# Fitting a minibinder to a bacterial GON domain-containing protein

A glutamate stands out on one helix of this target, a bacterial GON domain-containing protein, offering both a negative charge and a short carbon stalk to lean against. The binder is a helical minibinder of 65 residues. All structures and outcomes here come from computer prediction rather than measurement, and real binding may differ.

Target sequence: MEKTELQLIGICGLHCKTCPRYLAYQDQDKEELRKMSEADGVPVEAIRCDGCLSDHVYPTCRDCRHGFRRCAGEKKVTWCFQCPDFPCKRLEDFSKIHVVNGIWHHKRVIENLQFMKDHGIEEWVRKQEKEESCPNCGKLLYWYALKCSCCGVPVHQS

Starting binder sequence: QVLSYKELFAFLTEAYRSGELDDDMFWDAVYRVYSAARESEGDPEARAEALRFILDAIERHRRQQ

The two are predicted to dock like this:
């Protein structure tokens, strides 16, 4: 896999490729960018993230309040599945928080990391992207999306 | 002078749109303004430091032209 693709695999097991701050920026989805600009109080030009392992991390993720960036540095690992303490209390606590639009966004991070450990990151990405695609048009869905950004059909994400 | 959080972002955005900052300088400045706003909302010293950072970046960019 290319370096830029690997940078979109979160240290903690989230998929940054479908993060709105990455995907809406890449697609130049002006409506979504405007919504995030208004919600965060930052200029629309600043709504960008290239993943937590990249050189362009959105401010809220740059100082990851859950400590994953710092912990990975201390443990000298890239992803939590490489850590001898995996799965740990930090991941368990993280998996039980953050509900948006009725979606428990973090609930599968340990499952994701375990799959990457057992089957490799590339196989996980193929599986994950199938699950994250709009059933009508195939477009990757943003985190928390209630409708497809491309074709507008309602979607349900669990 | 002490600018509000909203005024700092407006100043920063205009500097970027007018070419007074390149992309990397703009990105660093966004982080500094955002961090200053999130830490205190009312800390005038943090906002003054963010403005000083932006002005220094504009001057550096001008000298590189």
């Amino acid at each position: 896999m290319e370096k830029t693709e690997l940078q979109l695999i979160g240290i903690c097991g989230l998929h940054c490729k479908t993060c709105p701050r990455y995907l809406a920026y890449q697609d130049q989805d002006k409506e979504e960018l405007r919504k995030m600009s208004e919600a965060d109080g930052v200029p629309v030009e600043a709504i960008r993230c290239d993943g937590c392992l990249s050189d362009h991390v959105y401010p809220t993720c740059r100082d990851c309040r859950h400590g994953f960036r710092r912990c990975a540095g201390e443990k000298k690992v890239t992803w939590c599945f490489q850590c001898p303490d995996f799965p740990c209390k930090r991941l368990e606590d993280f998996s039980k928080i953050h509900v948006v639009n009725g979606i428990w966004h973090h609930k599968r991070v340990i499952e994701n990391l375990q799959f990457m450990k057992d089957h490799g990151i590339e196989e996980w990405v193929r599986k994950q992207e199938k699950e994250e695609s709009c059933p009508n048009c195939g477009k990757l869905l943003y985190w928390y999306a209630l409708k497809c950004s491309c074709c507008g059909v309602p979607v349900h994400q669990s | 002078q002490v600018l509000s959080y909203k005024e700092l972002f407006a100043f920063l955005t205009e500097a970027y749109r007018s070419g007074e900052l390149d992309d990397d300088m703009f990105w660093d400045a966004v982080y500094r303004v955002y961090s200053a706003a999130r830490e205190s909302e009312g800390d005038p010293e943090a906002r003054a430091e963010a403005l000083r950072f932006i002005l220094d970046a504009i001057e550096r960019h001008r000298r590189q032209q």

At the start, the binder's first helix lays Phe9 against target Val42 and Pro43, while its Tyr16 and Arg17 meet that glutamate, Glu45. Its second helix presents Phe26, Trp27, Val30, Tyr31 and Tyr34 to a surface that includes target Ala46, His56, Pro59 and Asp63. Each candidate is made from the best design so far and compared with it, and every replacement is in the binder.

## Along the second helix

What happens when Asp23Glu, Trp27Tyr and Ala37Arg are made together? The modelled interface improves greatly, and all three are carried forward. Glu23, longer than aspartate, forms a new salt bridge with target Arg48. Tyr27 keeps tryptophan's contacts with target Ala46, Arg48 and His56 and adds a hydrogen bond to the Glu45 backbone. Arg37 reaches where alanine could not, hydrogen-bonding to the backbone of target Asp40 and Gly41. Any of these gains could contribute.

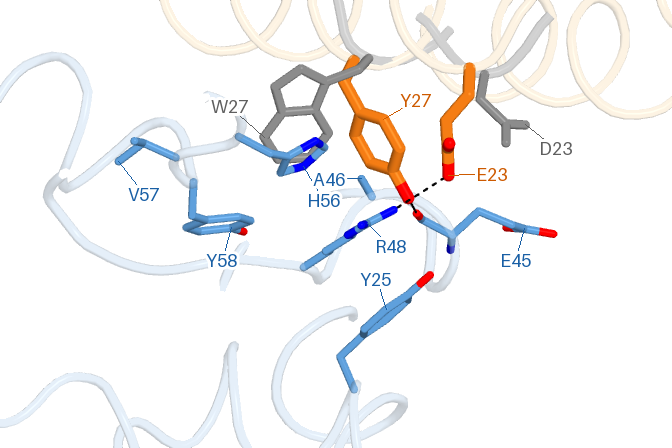
Trp27Tyr and Asp23Glu near target Glu45, Ala46, Arg48 and His56, with old side chains gray, new ones orange and target residues blue. Each close-up shows one of several predicted models, with close polar atoms joined by dashes; the text counts only contacts that most of the models share.

How does a candidate with Thr13Val and Arg37Lys fare? Its modelled interface deteriorates. On the first helix, Val13 keeps threonine's contact with target Pro43 and adds Glu45. Lys37, however, only grazes target Gly41, and the backbone hydrogen bonds disappear. Lysine preserves the charge, so the reach and spread of arginine's hydrogen-bond donors may be what is missing.

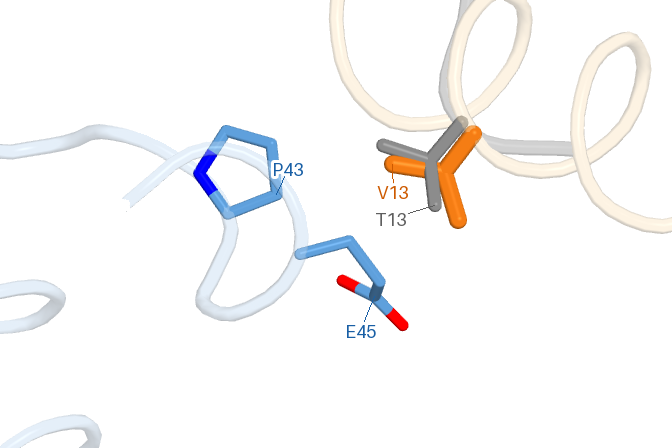
Thr13Val beside target Pro43 and Glu45.

What follows from Phe26Thr, Tyr27Lys and Tyr31Gln? The modelled interface deteriorates sharply, and the binder can no longer be placed reliably. Phe26 had rested against target Glu45, Tyr27 against Ala46, Arg48 and His56, and Tyr31 against Pro59, Arg62 and Asp63. Exchanging these broad rings for polar side chains probably strips away too much close-fitting surface.

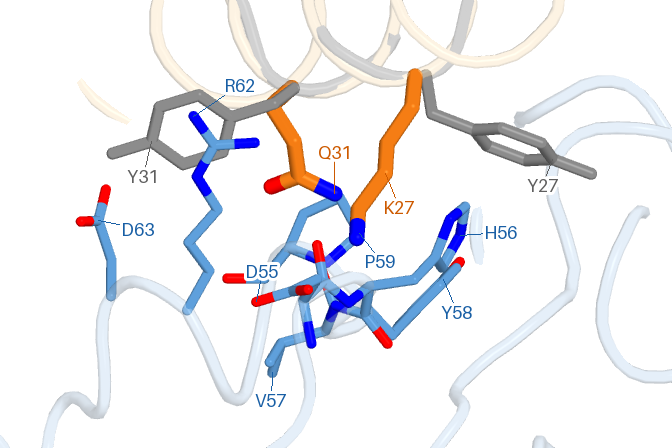
Tyr27Lys and Tyr31Gln laid onto the earlier design's pose, near target His56, Pro59, Arg62 and Asp63.

And if the replacements are Phe26Met, Tyr27Trp and Arg38Gln? The result is a large deterioration of the modelled interface. Met26 hardly reaches target Glu45. Trp27 still meets target Ala46 and His56, but loses Arg48 and tyrosine's backbone hydrogen bond. Neutral Gln38 gives up arginine's salt bridge to target Asp63. Each position loses something, so no single cause stands out.

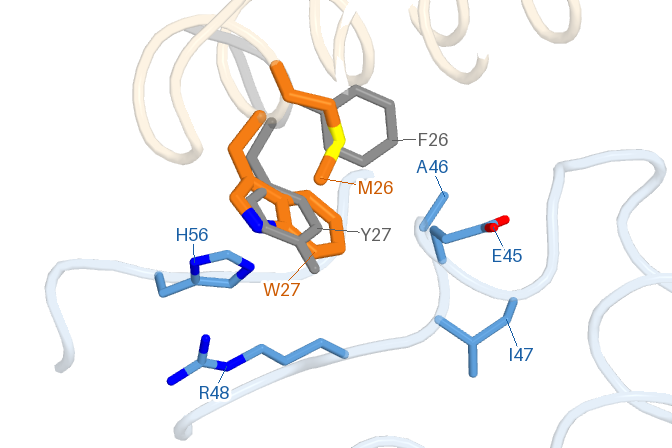
Tyr27Trp and Phe26Met near target Glu45, Ala46, Arg48 and His56.

## Around target Pro43 and Glu45

What do Thr13Lys and Arg37His do? They make the modelled interface deteriorate markedly. Lys13 trades threonine's contact with target Pro43 for a salt bridge to Glu45, and binder Phe9 slips off target Val42. His37 is apparently too short to reach the backbone that arginine held. The new charge pair does not seem to repay these losses.

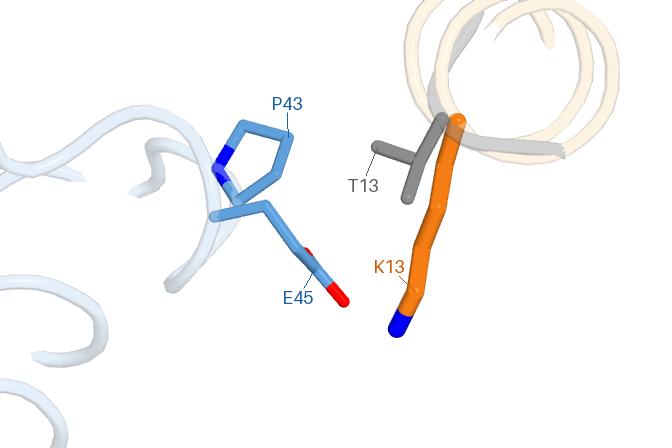
Thr13Lys beside target Pro43 and Glu45.

What comes of pairing Thr13Val with Tyr16Trp? The modelled interface improves, and this candidate becomes the best design so far. Val13 touches both target Pro43 and Glu45, offering a methyl group where threonine had a hydroxyl. Tyr16 had by now drifted out of steady contact, whereas the larger Trp16 lies against target Glu45. The extra nonpolar cover seems to outweigh binder Tyr27 losing its backbone hydrogen bond and its contact with target Ala46. Since Val13 also appeared alongside Lys37, the lysine is the likelier cause of that earlier setback.

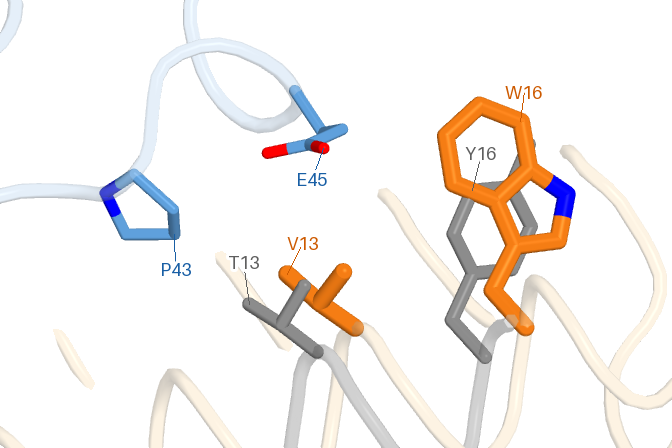
Thr13Val and Tyr16Trp against target Pro43 and Glu45.

How does the same helix respond to Phe9Ser, Val13Tyr and Trp16Lys? The modelled interface deteriorates severely, leaving no trustworthy arrangement of the two proteins. The original residues covered target Val42, Pro43 and Glu45. Serine is probably too small and polar to stand in for Phe9, tyrosine may crowd the space valine filled, and lysine lacks tryptophan's flat face.

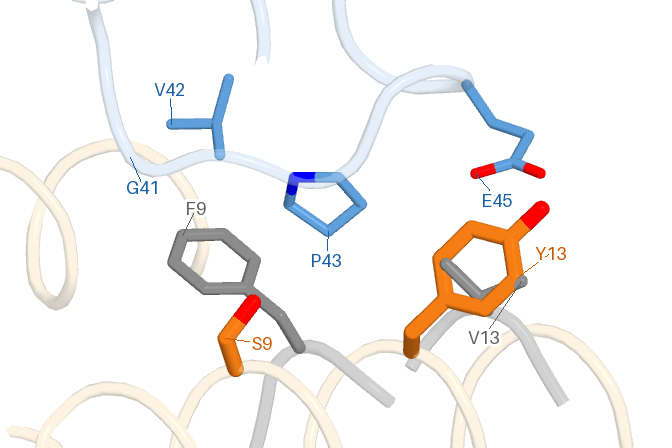
Val13Tyr and Phe9Ser near target Gly41, Val42, Pro43 and Glu45.

What is the effect of Arg17Gln, Glu23Gln and Phe26Tyr? A steep deterioration of the modelled interface follows, with the binder's position left uncertain. The glutamines remove the charges that paired binder Arg17 with target Glu45 and binder Glu23 with target Arg48. Tyr26 adds a hydroxyl to a ring that lay against target Glu45. Lost charge pairing is a plausible explanation, though this candidate cannot show which pair matters.

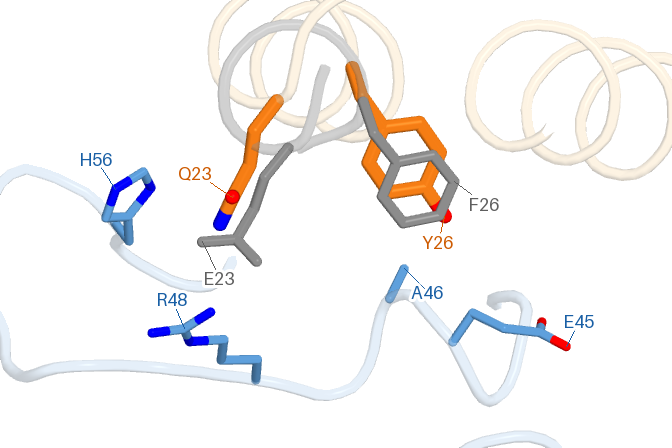
Phe26Tyr and Glu23Gln near target Glu45, Ala46, Arg48 and His56.

Where do Phe9Met and Tyr27His lead? Here the modelled interface deteriorates greatly. Met9 keeps target Pro43 but loses Val42, suggesting that a flexible chain covers this nonpolar patch less well than a ring. His27 meets target Arg48 and His56, as tyrosine did. Binder Arg37 also loses its hydrogen bond to target Gly41, although binder Tyr5 gains one there.

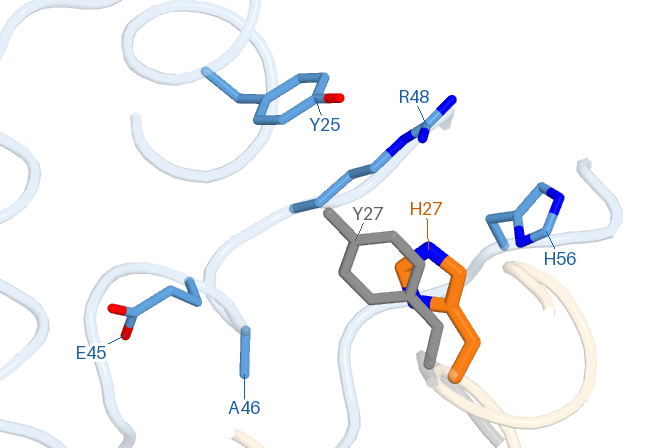
Tyr27His near target Glu45, Ala46, Arg48 and His56.

## The aromatic face of the second helix

What results from Tyr27Phe, Arg37Gln and Gln64Ala? The modelled interface deteriorates substantially. Phe27 keeps target Arg48 and His56 and adds Ala46, while position 64, on the third helix, stays clear of the target. The clearest loss is at Gln37, which merely brushes target Gly41 and no longer bonds to the backbone. The binder's Trp16 contact with target Glu45 and its Arg38 salt bridge to target Asp63 also vanish.

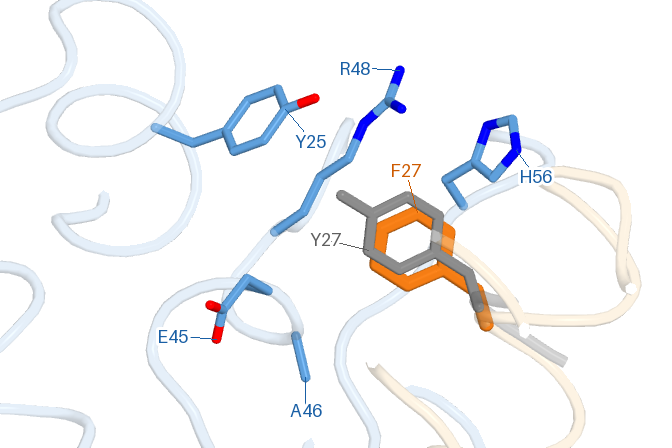
Tyr27Phe near target Glu45, Ala46, Arg48 and His56.

How do Phe26Leu, Tyr31Phe and Tyr34Arg play out? With these, the modelled interface deteriorates heavily and no dependable placement emerges. Leu26 removes a ring from beside target Glu45, and Phe31 lacks the hydroxyl that could hydrogen-bond to target Asp63. Arg34 puts a charge where tyrosine covered target Val42, Pro59 and Thr60, a largely nonpolar patch unlikely to welcome it.

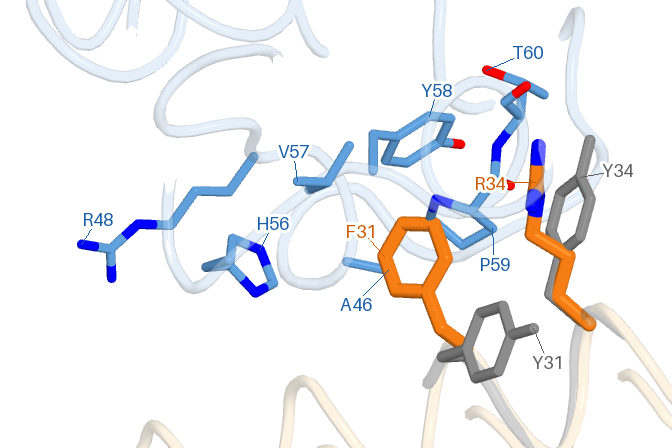
Tyr31Phe and Tyr34Arg laid onto the earlier design's pose, near target Tyr58, Pro59 and Thr60.

What if Phe26Leu comes with Tyr31Ile instead? Again there is a large deterioration in the modelled interface. Leu26 falls away from target Glu45. Ile31 only skims target Val57, Pro59 and Arg62, losing tyrosine's hydrogen bond to Asp63. Binder Asp28 and Arg38 lose their salt bridges to target Arg62 and Asp63, respectively, and new hydrogen bonds to Asp63 do not compensate. Nonpolar character alone seems insufficient without a ring's reach.

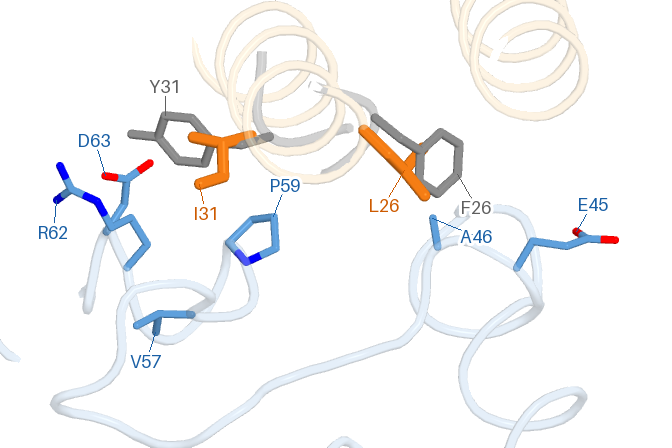
Tyr31Ile and Phe26Leu near target Glu45, Val57, Pro59, Arg62 and Asp63.

What does the combination of Arg17Leu, Tyr27Ile and Tyr34Phe bring? The modelled interface deteriorates drastically, and the prediction cannot settle where the binder sits. Leu17 cannot form arginine's salt bridge with target Glu45. Ile27 removes the ring beside target Arg48 and His56, and Phe34 drops a hydroxyl near target Val42, Pro59 and Thr60. The last is the mildest change chemically, but its effect cannot be separated.

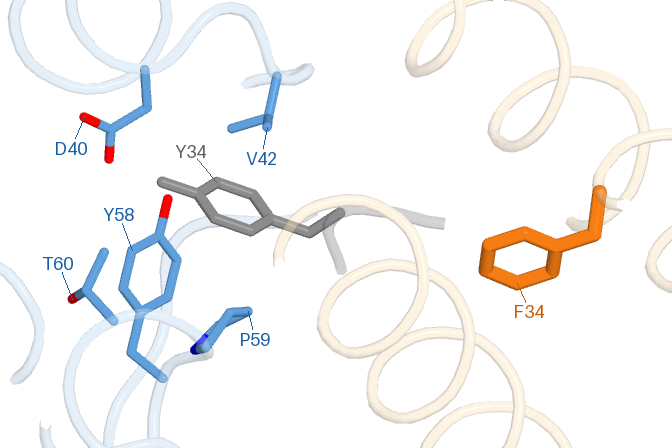
Tyr34Phe laid onto the earlier design's pose, near target Val42, Pro59 and Thr60.

## Across both helices and the adjoining loop

How does a candidate carrying Trp16Asn, Arg17Lys and Phe26Tyr compare? The modelled interface is essentially unchanged, and the best design so far stays. Asn16 loses tryptophan's contact with target Glu45, but Lys17 preserves the salt bridge and Tyr26 hydrogen-bonds to that glutamate's backbone. Gains and losses may cancel. Because Tyr26 is tolerated here, the glutamines look more responsible for the earlier deterioration that included it.

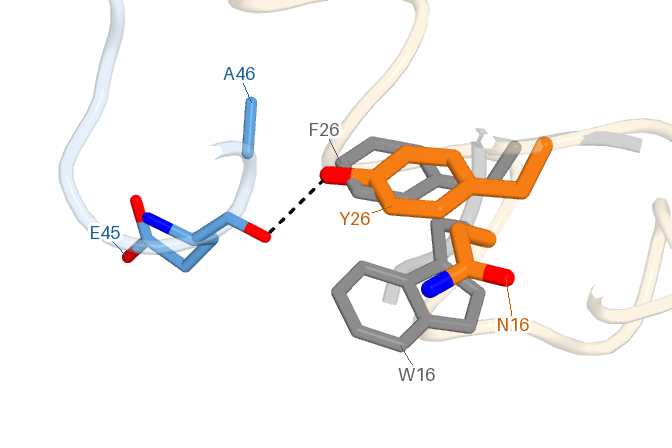
Phe26Tyr and Trp16Asn beside target Glu45 and Ala46.

What happens with Phe9Tyr, Val30Ile and Arg37Val? The modelled interface deteriorates sharply, with no credible placement for the binder. Tyr9 brings a hydroxyl to the patch at target Val42 and Pro43, and Ile30 adds bulk where valine met target Ala46. Val37 has no side-chain donor for the backbone of target Asp40 and Gly41. Crowding and lost hydrogen bonds could both contribute.

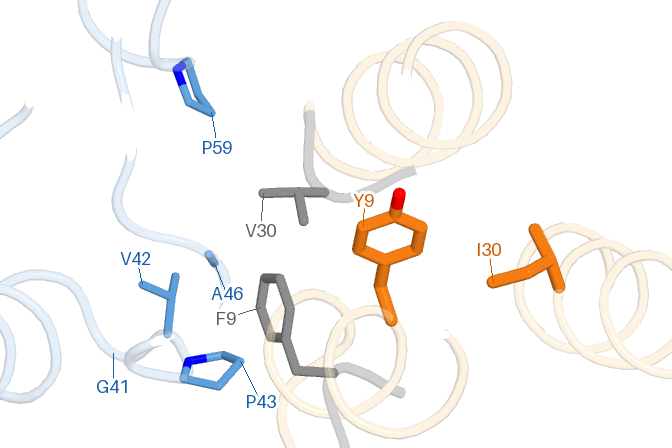
Phe9Tyr and Val30Ile near target Val42, Pro43, Ala46 and Pro59.

What do Glu23Ser, Ser40Asn and Glu41Pro produce? An improvement in the modelled interface, so all three are carried forward. Ser23 gives up the salt bridge to target Arg48, and binder loop positions 40 and 41 make no lasting contact before or after. Binder Phe26 regains target Ala46, but the contacts do not really explain the gain. Proline might steady the loop. The Arg48 salt bridge appears dispensable, which points toward position 17 in the candidate that lost both charges.

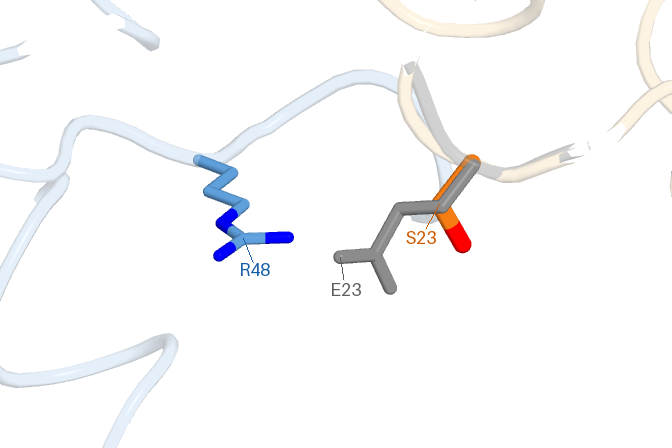
Glu23Ser beside target Arg48.

How do Asp24Thr, Phe26Glu and Tyr27Lys affect the design? The modelled interface deteriorates greatly, and the binder's placement becomes unreliable. Asp24 had hydrogen-bonded to target His56, which threonine may not reach. Glu26 puts a negative charge where a ring met target Glu45 and Ala46, while Lys27 puts a positive one where a ring met target Arg48. Repulsion probably compounds the lost packing.

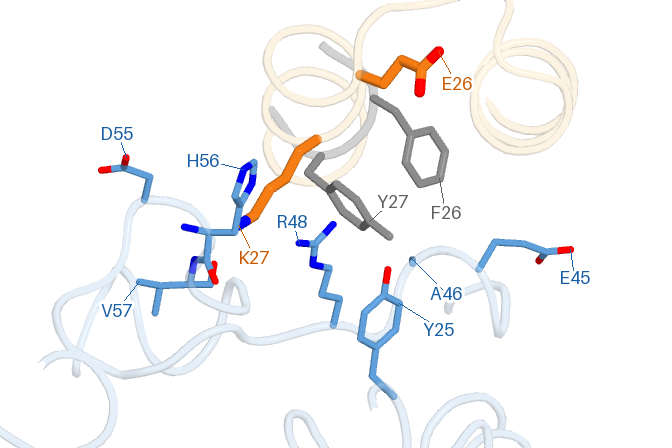
Tyr27Lys and Phe26Glu laid onto the earlier design's pose, near target Glu45, Ala46, Arg48 and His56.

## What this target wants

The best design overall carries Thr13Val, Tyr16Trp, Asp23Ser, Trp27Tyr, Ala37Arg, Ser40Asn and Glu41Pro relative to the start. Its modelled interface is greatly improved and confidently predicted.

Final binder sequence: QVLSYKELFAFLVEAWRSGELDSDMFYDAVYRVYSARRENPGDPEARAEALRFILDAIERHRRQQ

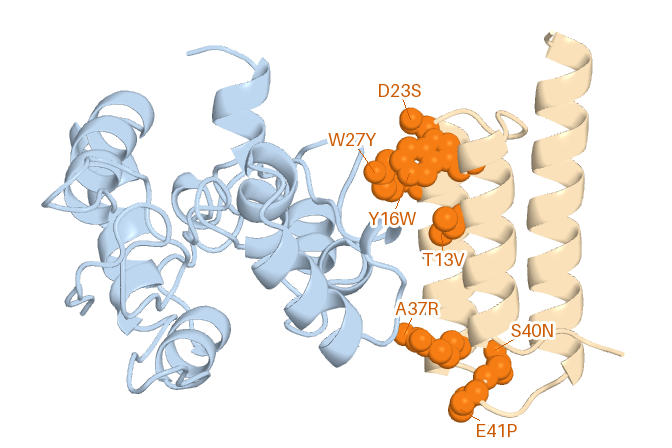
The whole final complex, with the target pale blue, the binder pale orange and side chains that differ from the start as orange spheres.

The predictions favor an aromatic binder face, although replacements came in groups and individual roles remain inferences. Phe9 covers target Val42 and Pro43, Tyr27 meets Arg48, Tyr31 spans Pro59, Arg62 and Asp63, and Tyr34 covers Val42, Pro59 and Thr60. Binder position 26, beside target Glu45 and Ala46, suits phenylalanine and may accept tyrosine. Compact valines at binder positions 13 and 30 fit between the rings, while Trp16 adds cover that may be replaceable.

Around this face, the predictions favor a positive charge at binder position 17 for target Glu45, and arginine at 37 for the backbone of target Asp40 and Gly41. Every candidate that replaced that arginine fared worse. Binder Asp24, Asp28 and Arg38 supply polar partners for target His56, Arg62 and Asp63, respectively, whereas position 23 needs no charge.

They weigh against replacing the central rings with aliphatic or charged side chains, neutralizing position 17, and giving up nonpolar contact for the sake of another salt bridge.